Designing a minibinder against a VapC toxin

A surface that mixes oily and charged side chains poses a double problem: a binder must cover the nonpolar parts without burying an unpaired charge or crowding like charges together. Here that surface belongs to a bacterial VapC family toxin of a type II toxin-antitoxin system. Structures and outcomes all come from prediction, and no binding has been measured.

The target sequence: MITAVADSHVLNWYLSGDKPLSDSARQHLETTLTNRDQIAVSTISIVELIYLTEKGRIGSKILTSLTTDLSEANGLFKEIPLDIQVARAFTRIVHADIPEMFDRVIAATALMLNVPLITADHKIRAANIPTIW

The starting 64-residue binder: MIKTFKEAEKILGKEYIGEYKKAYKNPEEFKEFTKKVADKVPDPILRMDVLKFFVRERKKTFGF

This is the structural model for those sequences.
Amino acid sequence: MITAVADSHVLNWYLSGDKPLSDSARQHLETTLTNRDQIAVSTISIVELIYLTEKGRIGSKILTSLTTDLSEANGLFKEIPLDIQVARAFTRIVHADIPEMFDRVIAATALMLNVPLITADHKIRAANIPTIW
Amino acid sequence: MIKTFKEAEKILGKEYIGEYKKAYKNPEEFKEFTKKVADKVPDPILRMDVLKFFVRERKKTFGF
């Protein structure tokens, strides 16, 4: 069962340890793992991590760890493609609330799946969507 | 990837293997055990691997 969507920053921070997650976000991720449930990751977040790795802004071990997890039967993360269903949900988000396109796709994925979005972003947390932080 | 109790013991110590054996049959005790494990292992990639190991071992025993 998918319990939440992680945004690109949360995914990076969880895998790198560079910045501490909130207690609530960390506990949600680890409880999901322990229950053999999954955290959704948008394909657009994977593309963003590839881009940041190529630019040298994050270490390559983050992308390797993610792709290894995605290939495992008991993986914590599940990739969710940007498809027509996510695109429909994208229209349900007011542009002024989440102006960044990549962030809005990720939030739309959470709306489509009817699960909260794990995010530290103050603009997204102020938007009318369920979040965890 | 952590595949054996010996590998887990090397990371956590023998007392954690004993804690697992006491906790794994009860879902609430197992959840508390996994919280203790997560707190013990600061590296997030290693922590995820250790947690996955115990989840896999518990599934082998219970079949869920």

The binder meets the target with helices 3 and 4. Each trial makes substitutions in the template, the best design so far, and is compared with it.

Trial 1. K31F and R47W put aromatic rings in place of two positive side chains. Binder K31 grazes target T31, while R47 forms a salt bridge with target E30, close to the like-charged R26. The variant is a far poorer predicted binder and is discarded. No reliable complex emerges, and the lost bridge or either ring could be responsible.

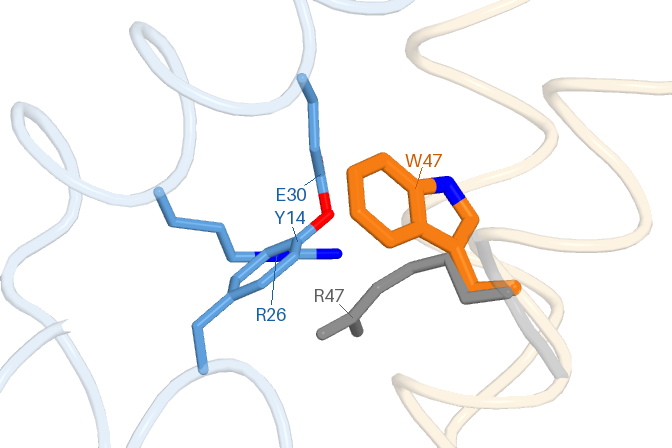
R47W, overlaid on the template's pose near target Y14, R26 and E30, with the old side chain gray, the new one orange and target residues blue. In every panel, a dashed line is a polar contact in that particular model; the text follows the consensus of the predictions, so the two can differ.

Trial 2. A38K and K59D alter an alanine whose backbone hydrogen-bonds to target R26 and a lysine lying against target R36. The pair underperforms badly in silico, with no dependable docking. Aspartate should suit a neighboring arginine, so suspicion falls on the lysine added near R26, though neither is tested alone.

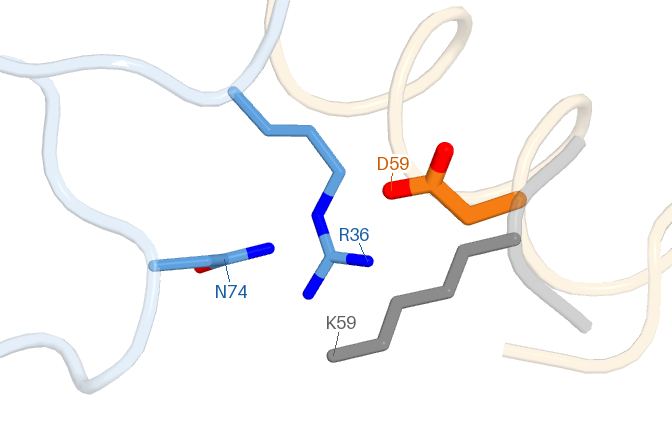
K59D with target R36 and N74.

Trial 3. K31M and R47K revisit the light touch on target T31 and the bridge to target E30. This design comes out behind in the prediction, its placement uncertain. Lysine preserves the charge at 47, so arginine's shape may matter, or the cost may lie at 31.

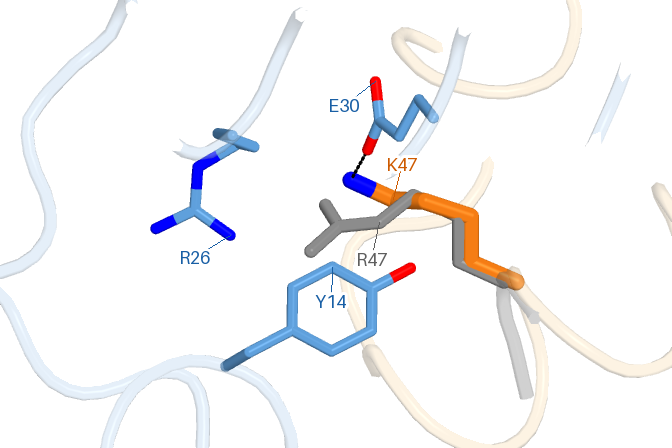
R47K with target Y14, R26 and E30.

Trial 4. F30S and M48D replace side chains resting on target T34 and L15, respectively. The result is far inferior by the score, and the binder finds no convincing position. Both substitutions remove nonpolar surface, and aspartate probably adds the cost of putting a charge beside leucine.

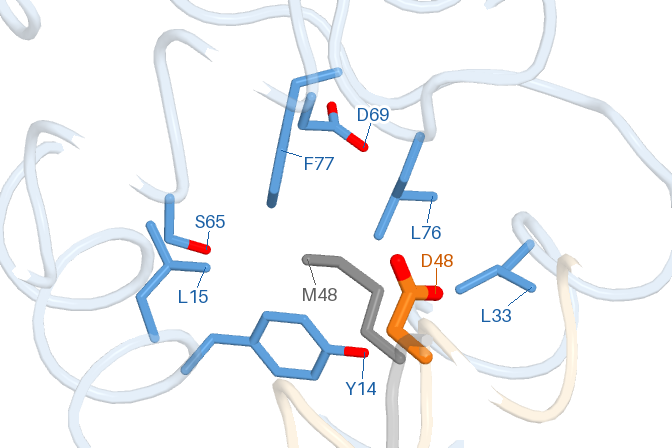
M48D, overlaid on the template's pose, with target Y14, L15, L33, D69, L76 and F77.

Trial 5. K35R and K59H change one lysine that brushes target Q27 and another that presses on target R36. The variant outperforms the template in silico and replaces it. R35 still only brushes Q27, while H59 keeps the packing on R36. Histidine is mostly neutral, so relief of repulsion is a plausible reason, but the arginine may contribute too.

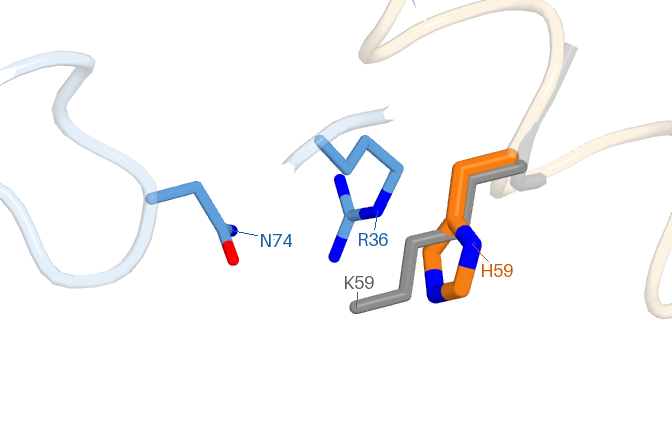
K59H with target R36 and N74.

Trial 6. M48K changes a methionine that now sits loosely among target Y14, L15, L33, S65, D69, L76 and F77. The substitution is predicted to weaken binding sharply, and no trustworthy arrangement remains. Despite D69, this pocket is largely hydrophobic and probably cannot repay a charged group for the water it loses.

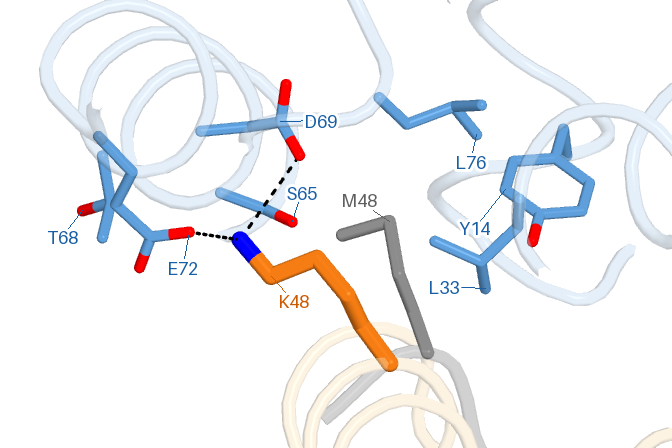
M48K with target Y14, L33, S65, D69, E72 and L76.

Trial 7. K52Y exchanges a lysine that lies on target L33 and bridges to target D69 and E72. The design falls far behind in the prediction and lacks a well-defined bound position. Tyrosine offers nonpolar surface but no positive charge, so the two acids likely lose a needed partner.

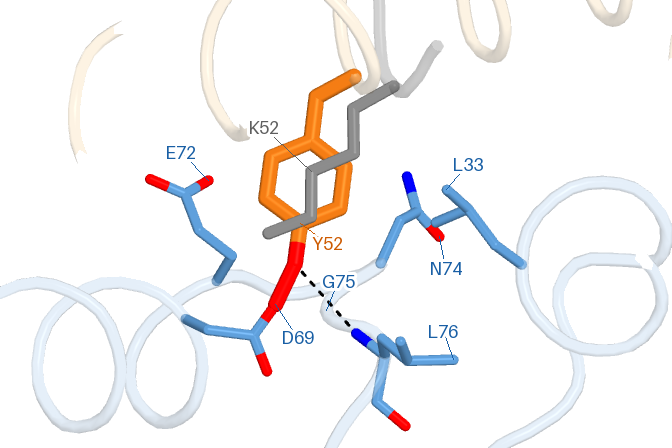
K52Y with target L33, D69, E72 and L76.

Trial 8. M48F puts a ring where methionine lightly touches the pocket around target L15 and L76. This is a better predicted binder and becomes the template. F48 packs against target Y14, L15, D69, L76 and F77, although binder T34 and V55 no longer pack on target T34. The broad, rigid side chain seems to fill space that methionine leaves open.

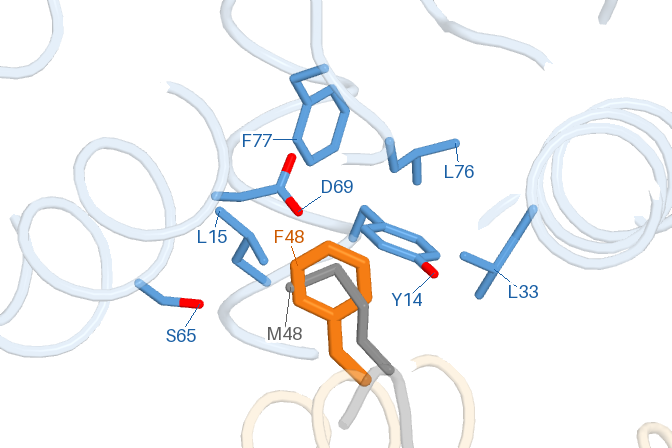
M48F with target Y14, L15, L33, L76 and F77.

Trial 9. P44G removes the proline ring that sits on target L15 and S16, early in helix 4. The variant is superior by the score and is carried forward. G44 only skims target residues 14 to 17, but binder I45 gains a backbone-to-backbone hydrogen bond with target L15 and packing on I62, and binder K31 settles onto target T31. Glycine may let the two backbones approach more closely.

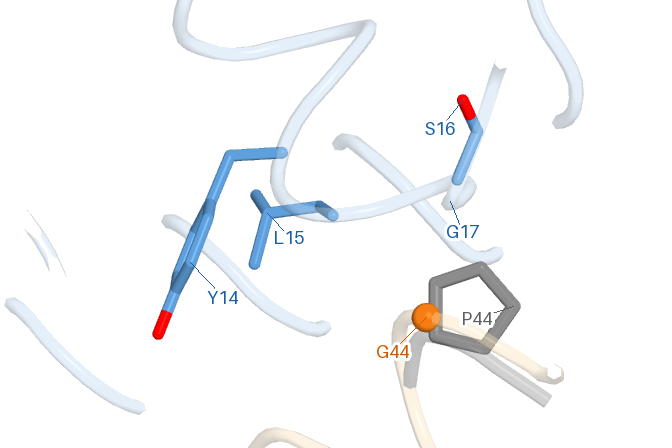
P44G with target Y14, L15, S16 and G17.

Trial 10. I45M and F48L alter the isoleucine on target K61, I62 and S65 and the phenylalanine in the pocket. Together they underperform in silico, so the template stands. M45 keeps the old contacts and adds packing on target L15, whereas L48 packs only on target L33 and L76. An underfilled pocket is the likelier cause.

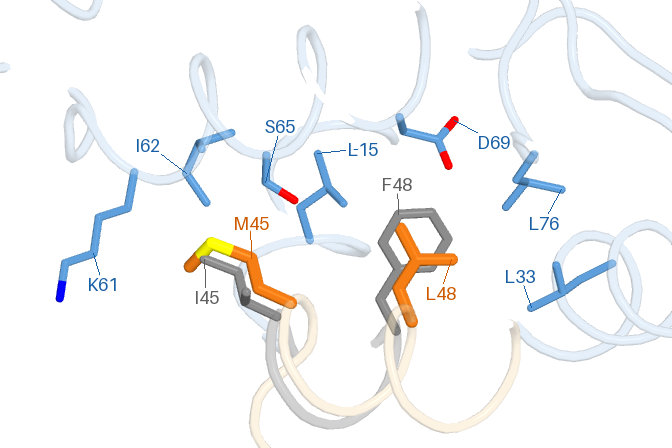
F48L and I45M with target L15, L33, K61, I62, S65 and L76.

Trial 11. K31M and I45V change the lysine on target T31 and shorten the isoleucine that packs on target K61, I62 and S65. The outcome is a much poorer predicted binder. M31 moves to target T34, and V45 holds no lasting contact, even through its backbone. Binder G44 and L46 engage target K61 instead, suggesting a less favorable seating that either substitution could cause.

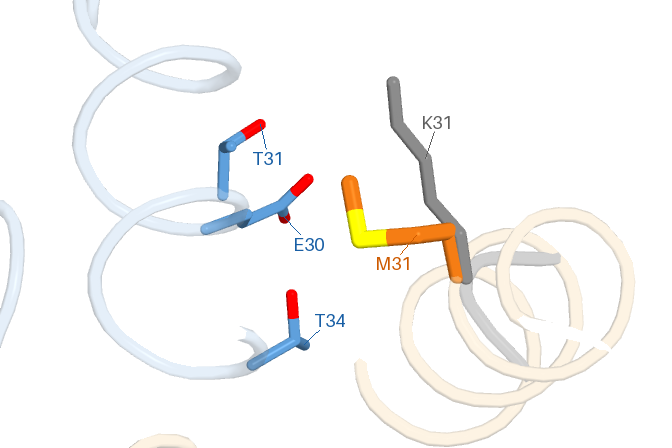
K31M with target E30, T31 and T34, the old binder overlaid on the new pose.

Trial 12. F30Y adds a hydroxyl to the ring resting on target T34. The variant is inferior by the score and is set aside. Y30 keeps that contact and the backbone of binder F64 gains a hydrogen bond to target R36, but binder K31 stops packing on target T31. These contacts do not clearly explain the result.

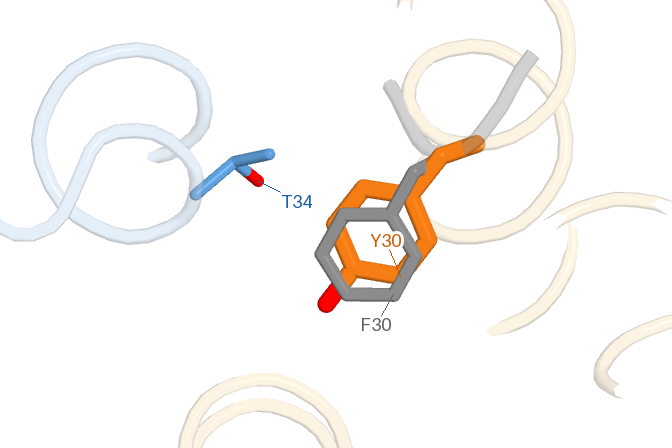
F30Y with target T34.

Trial 13. R47K and V55Y replace an arginine now lying near target R26 without its salt bridge, and a valine packed on target L33 and R36. They are predicted to weaken binding greatly. The binder shifts: K47 reaches target G17, Y55 lies on target L33 and T34, and helix 3 loses contacts with target T31 and T34. Tyrosine may be too bulky, though its effect is not isolated.

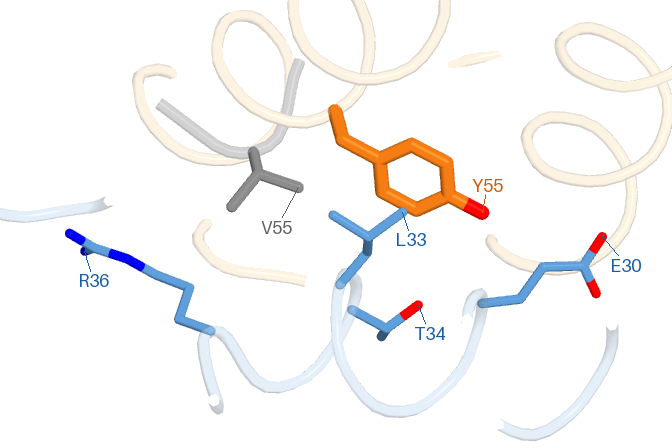
V55Y with target E30, L33, T34 and R36.

Trial 14. A38R lengthens a residue that just grazes target R26 and E30. The design underperforms by a wide margin in silico. R38 bridges to E30 but crowds the like-charged R26, and binder I45 loses its backbone bond to target L15. The new salt bridge apparently costs more in overall fit than it returns.

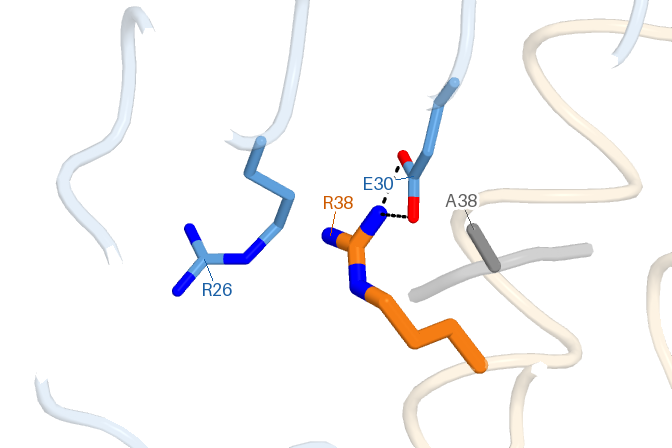
A38R with target R26 and E30.

Trial 15. K31L alone replaces the lysine on target T31. It comes out far behind in the prediction. L31 packs on target E30 instead, and two hydrogen bonds disappear, from binder T34 to target T34 and from binder I45 to target L15. Every nonpolar replacement tried at 31 belongs to a losing design, suggesting that lysine helps seat helix 3 on this polar patch.

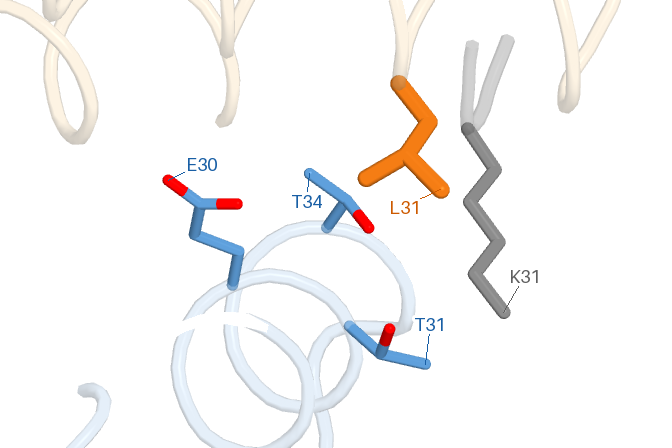
K31L with target E30, T31 and T34.

Trial 16. G44A and K52A add a methyl beside target residues 14 to 17 and remove the lysine bridging target D69 and E72. This is a far poorer predicted binder, with no reliable docking. Loss of the lysine's charge could suffice, as trial 7 suggests, so the methyl's effect remains unknown.

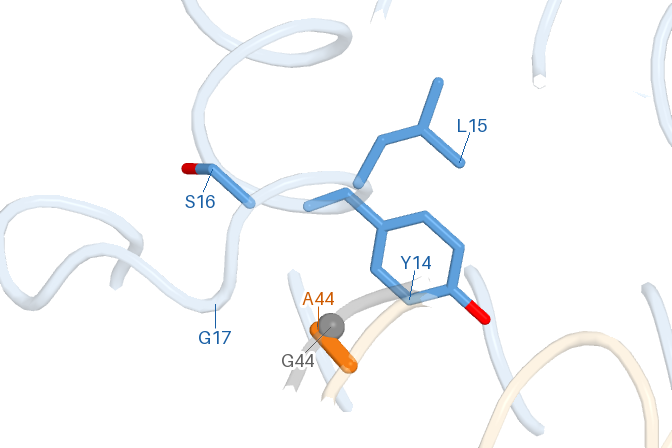
G44A with target Y14, L15, S16 and G17.

Trial 17. A38D and D39L change the alanine near target R26 and E30 and the aspartate bridging to R26. The pair is greatly inferior by the score. D38 takes over the bridge but sits near the like-charged E30, L39 makes no stable contact, and the binder shifts. Facing both charges, position 38 may be a poor home for either sign.

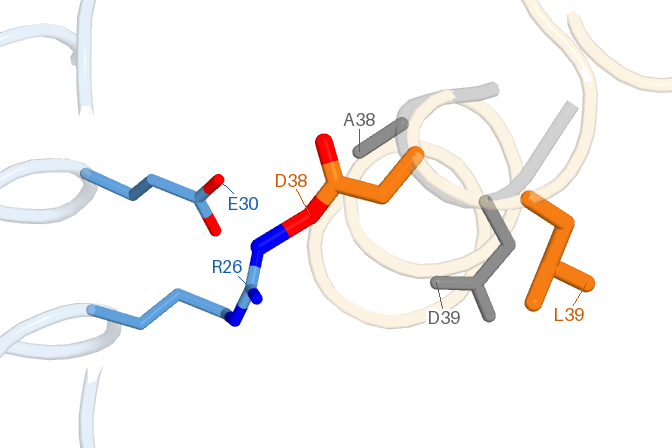
A38D and D39L with target R26 and E30, the old binder overlaid on the new pose.

Trial 18. T34S and I45F alter the binder threonine hydrogen-bonded to target T34 and the isoleucine on target K61, I62 and S65. They are predicted to strengthen binding, and both enter the template. S34 retains only faint contact, but F45 keeps the old interactions and adds packing on target L15 and S16, while binder R35 bridges to target E30. The ring's wider coverage probably helps, though serine may share the credit.

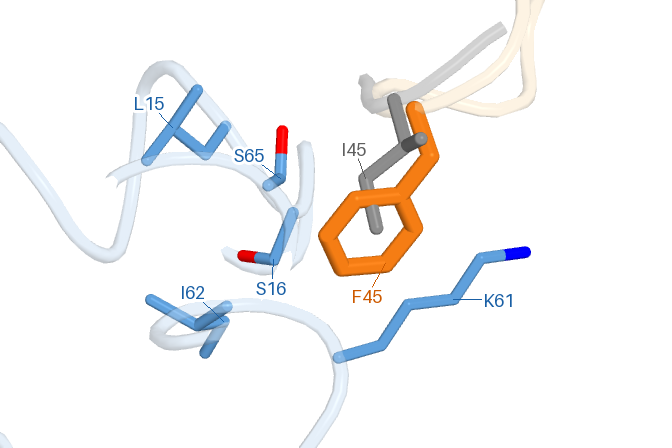
I45F with target L15, S16, K61, I62 and S65.

Trial 19. R35E and F45A reverse the charge paired with target E30 and remove the ring lying between target L15 and I62. The variant comes out far behind in the prediction. E35 has no steady partner, and A45 keeps only the backbone bond to L15. Both the lost bridge and the lost packing probably count.

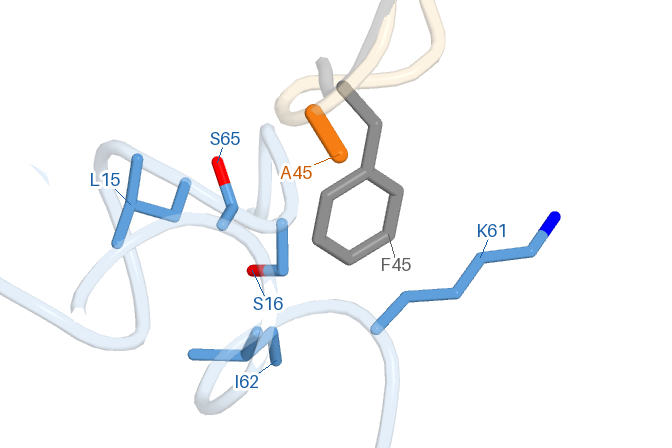
F45A with target L15, S16, K61, I62 and S65.

The best design is that of trial 18, carrying T34S, K35R, P44G, I45F, M48F and K59H. It is a far better predicted binder than the start, and its interface is modelled with confidence.

Its sequence: MIKTFKEAEKILGKEYIGEYKKAYKNPEEFKEFSRKVADKVPDGFLRFDVLKFFVRERHKTFGF

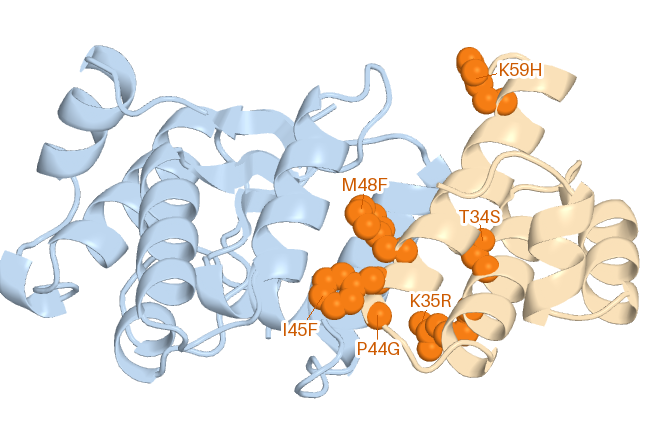
The whole final complex, with the target pale blue, the binder pale orange and side chains that differ from the start as orange spheres.

The predictions favor an aromatic core on helix 4. Binder F48 fills the pocket of target Y14, L15, L76 and F77, and F45 spans target L15, S16, K61, I62 and S65. Glycine at 44 accompanies a backbone bond from 45 to target L15, while aliphatic L51 and V55 cover target L33.

Around that core, they favor matched charges: binder K52 against target D69 and E72, D39 against target R26, and R35 against target E30. Mostly neutral H59 suits target R36, and binder F30 and K31 rest on target T34 and T31. Support for S34, R35, F45 and H59 comes only from paired substitutions.

The predictions disfavor charge at 38 or 48, nonpolar residues at 31, tyrosine at 30 and loss of the lysine at 52. Designs with smaller side chains at 45 or 48, or without R47, also fare worse, although each carries a second substitution.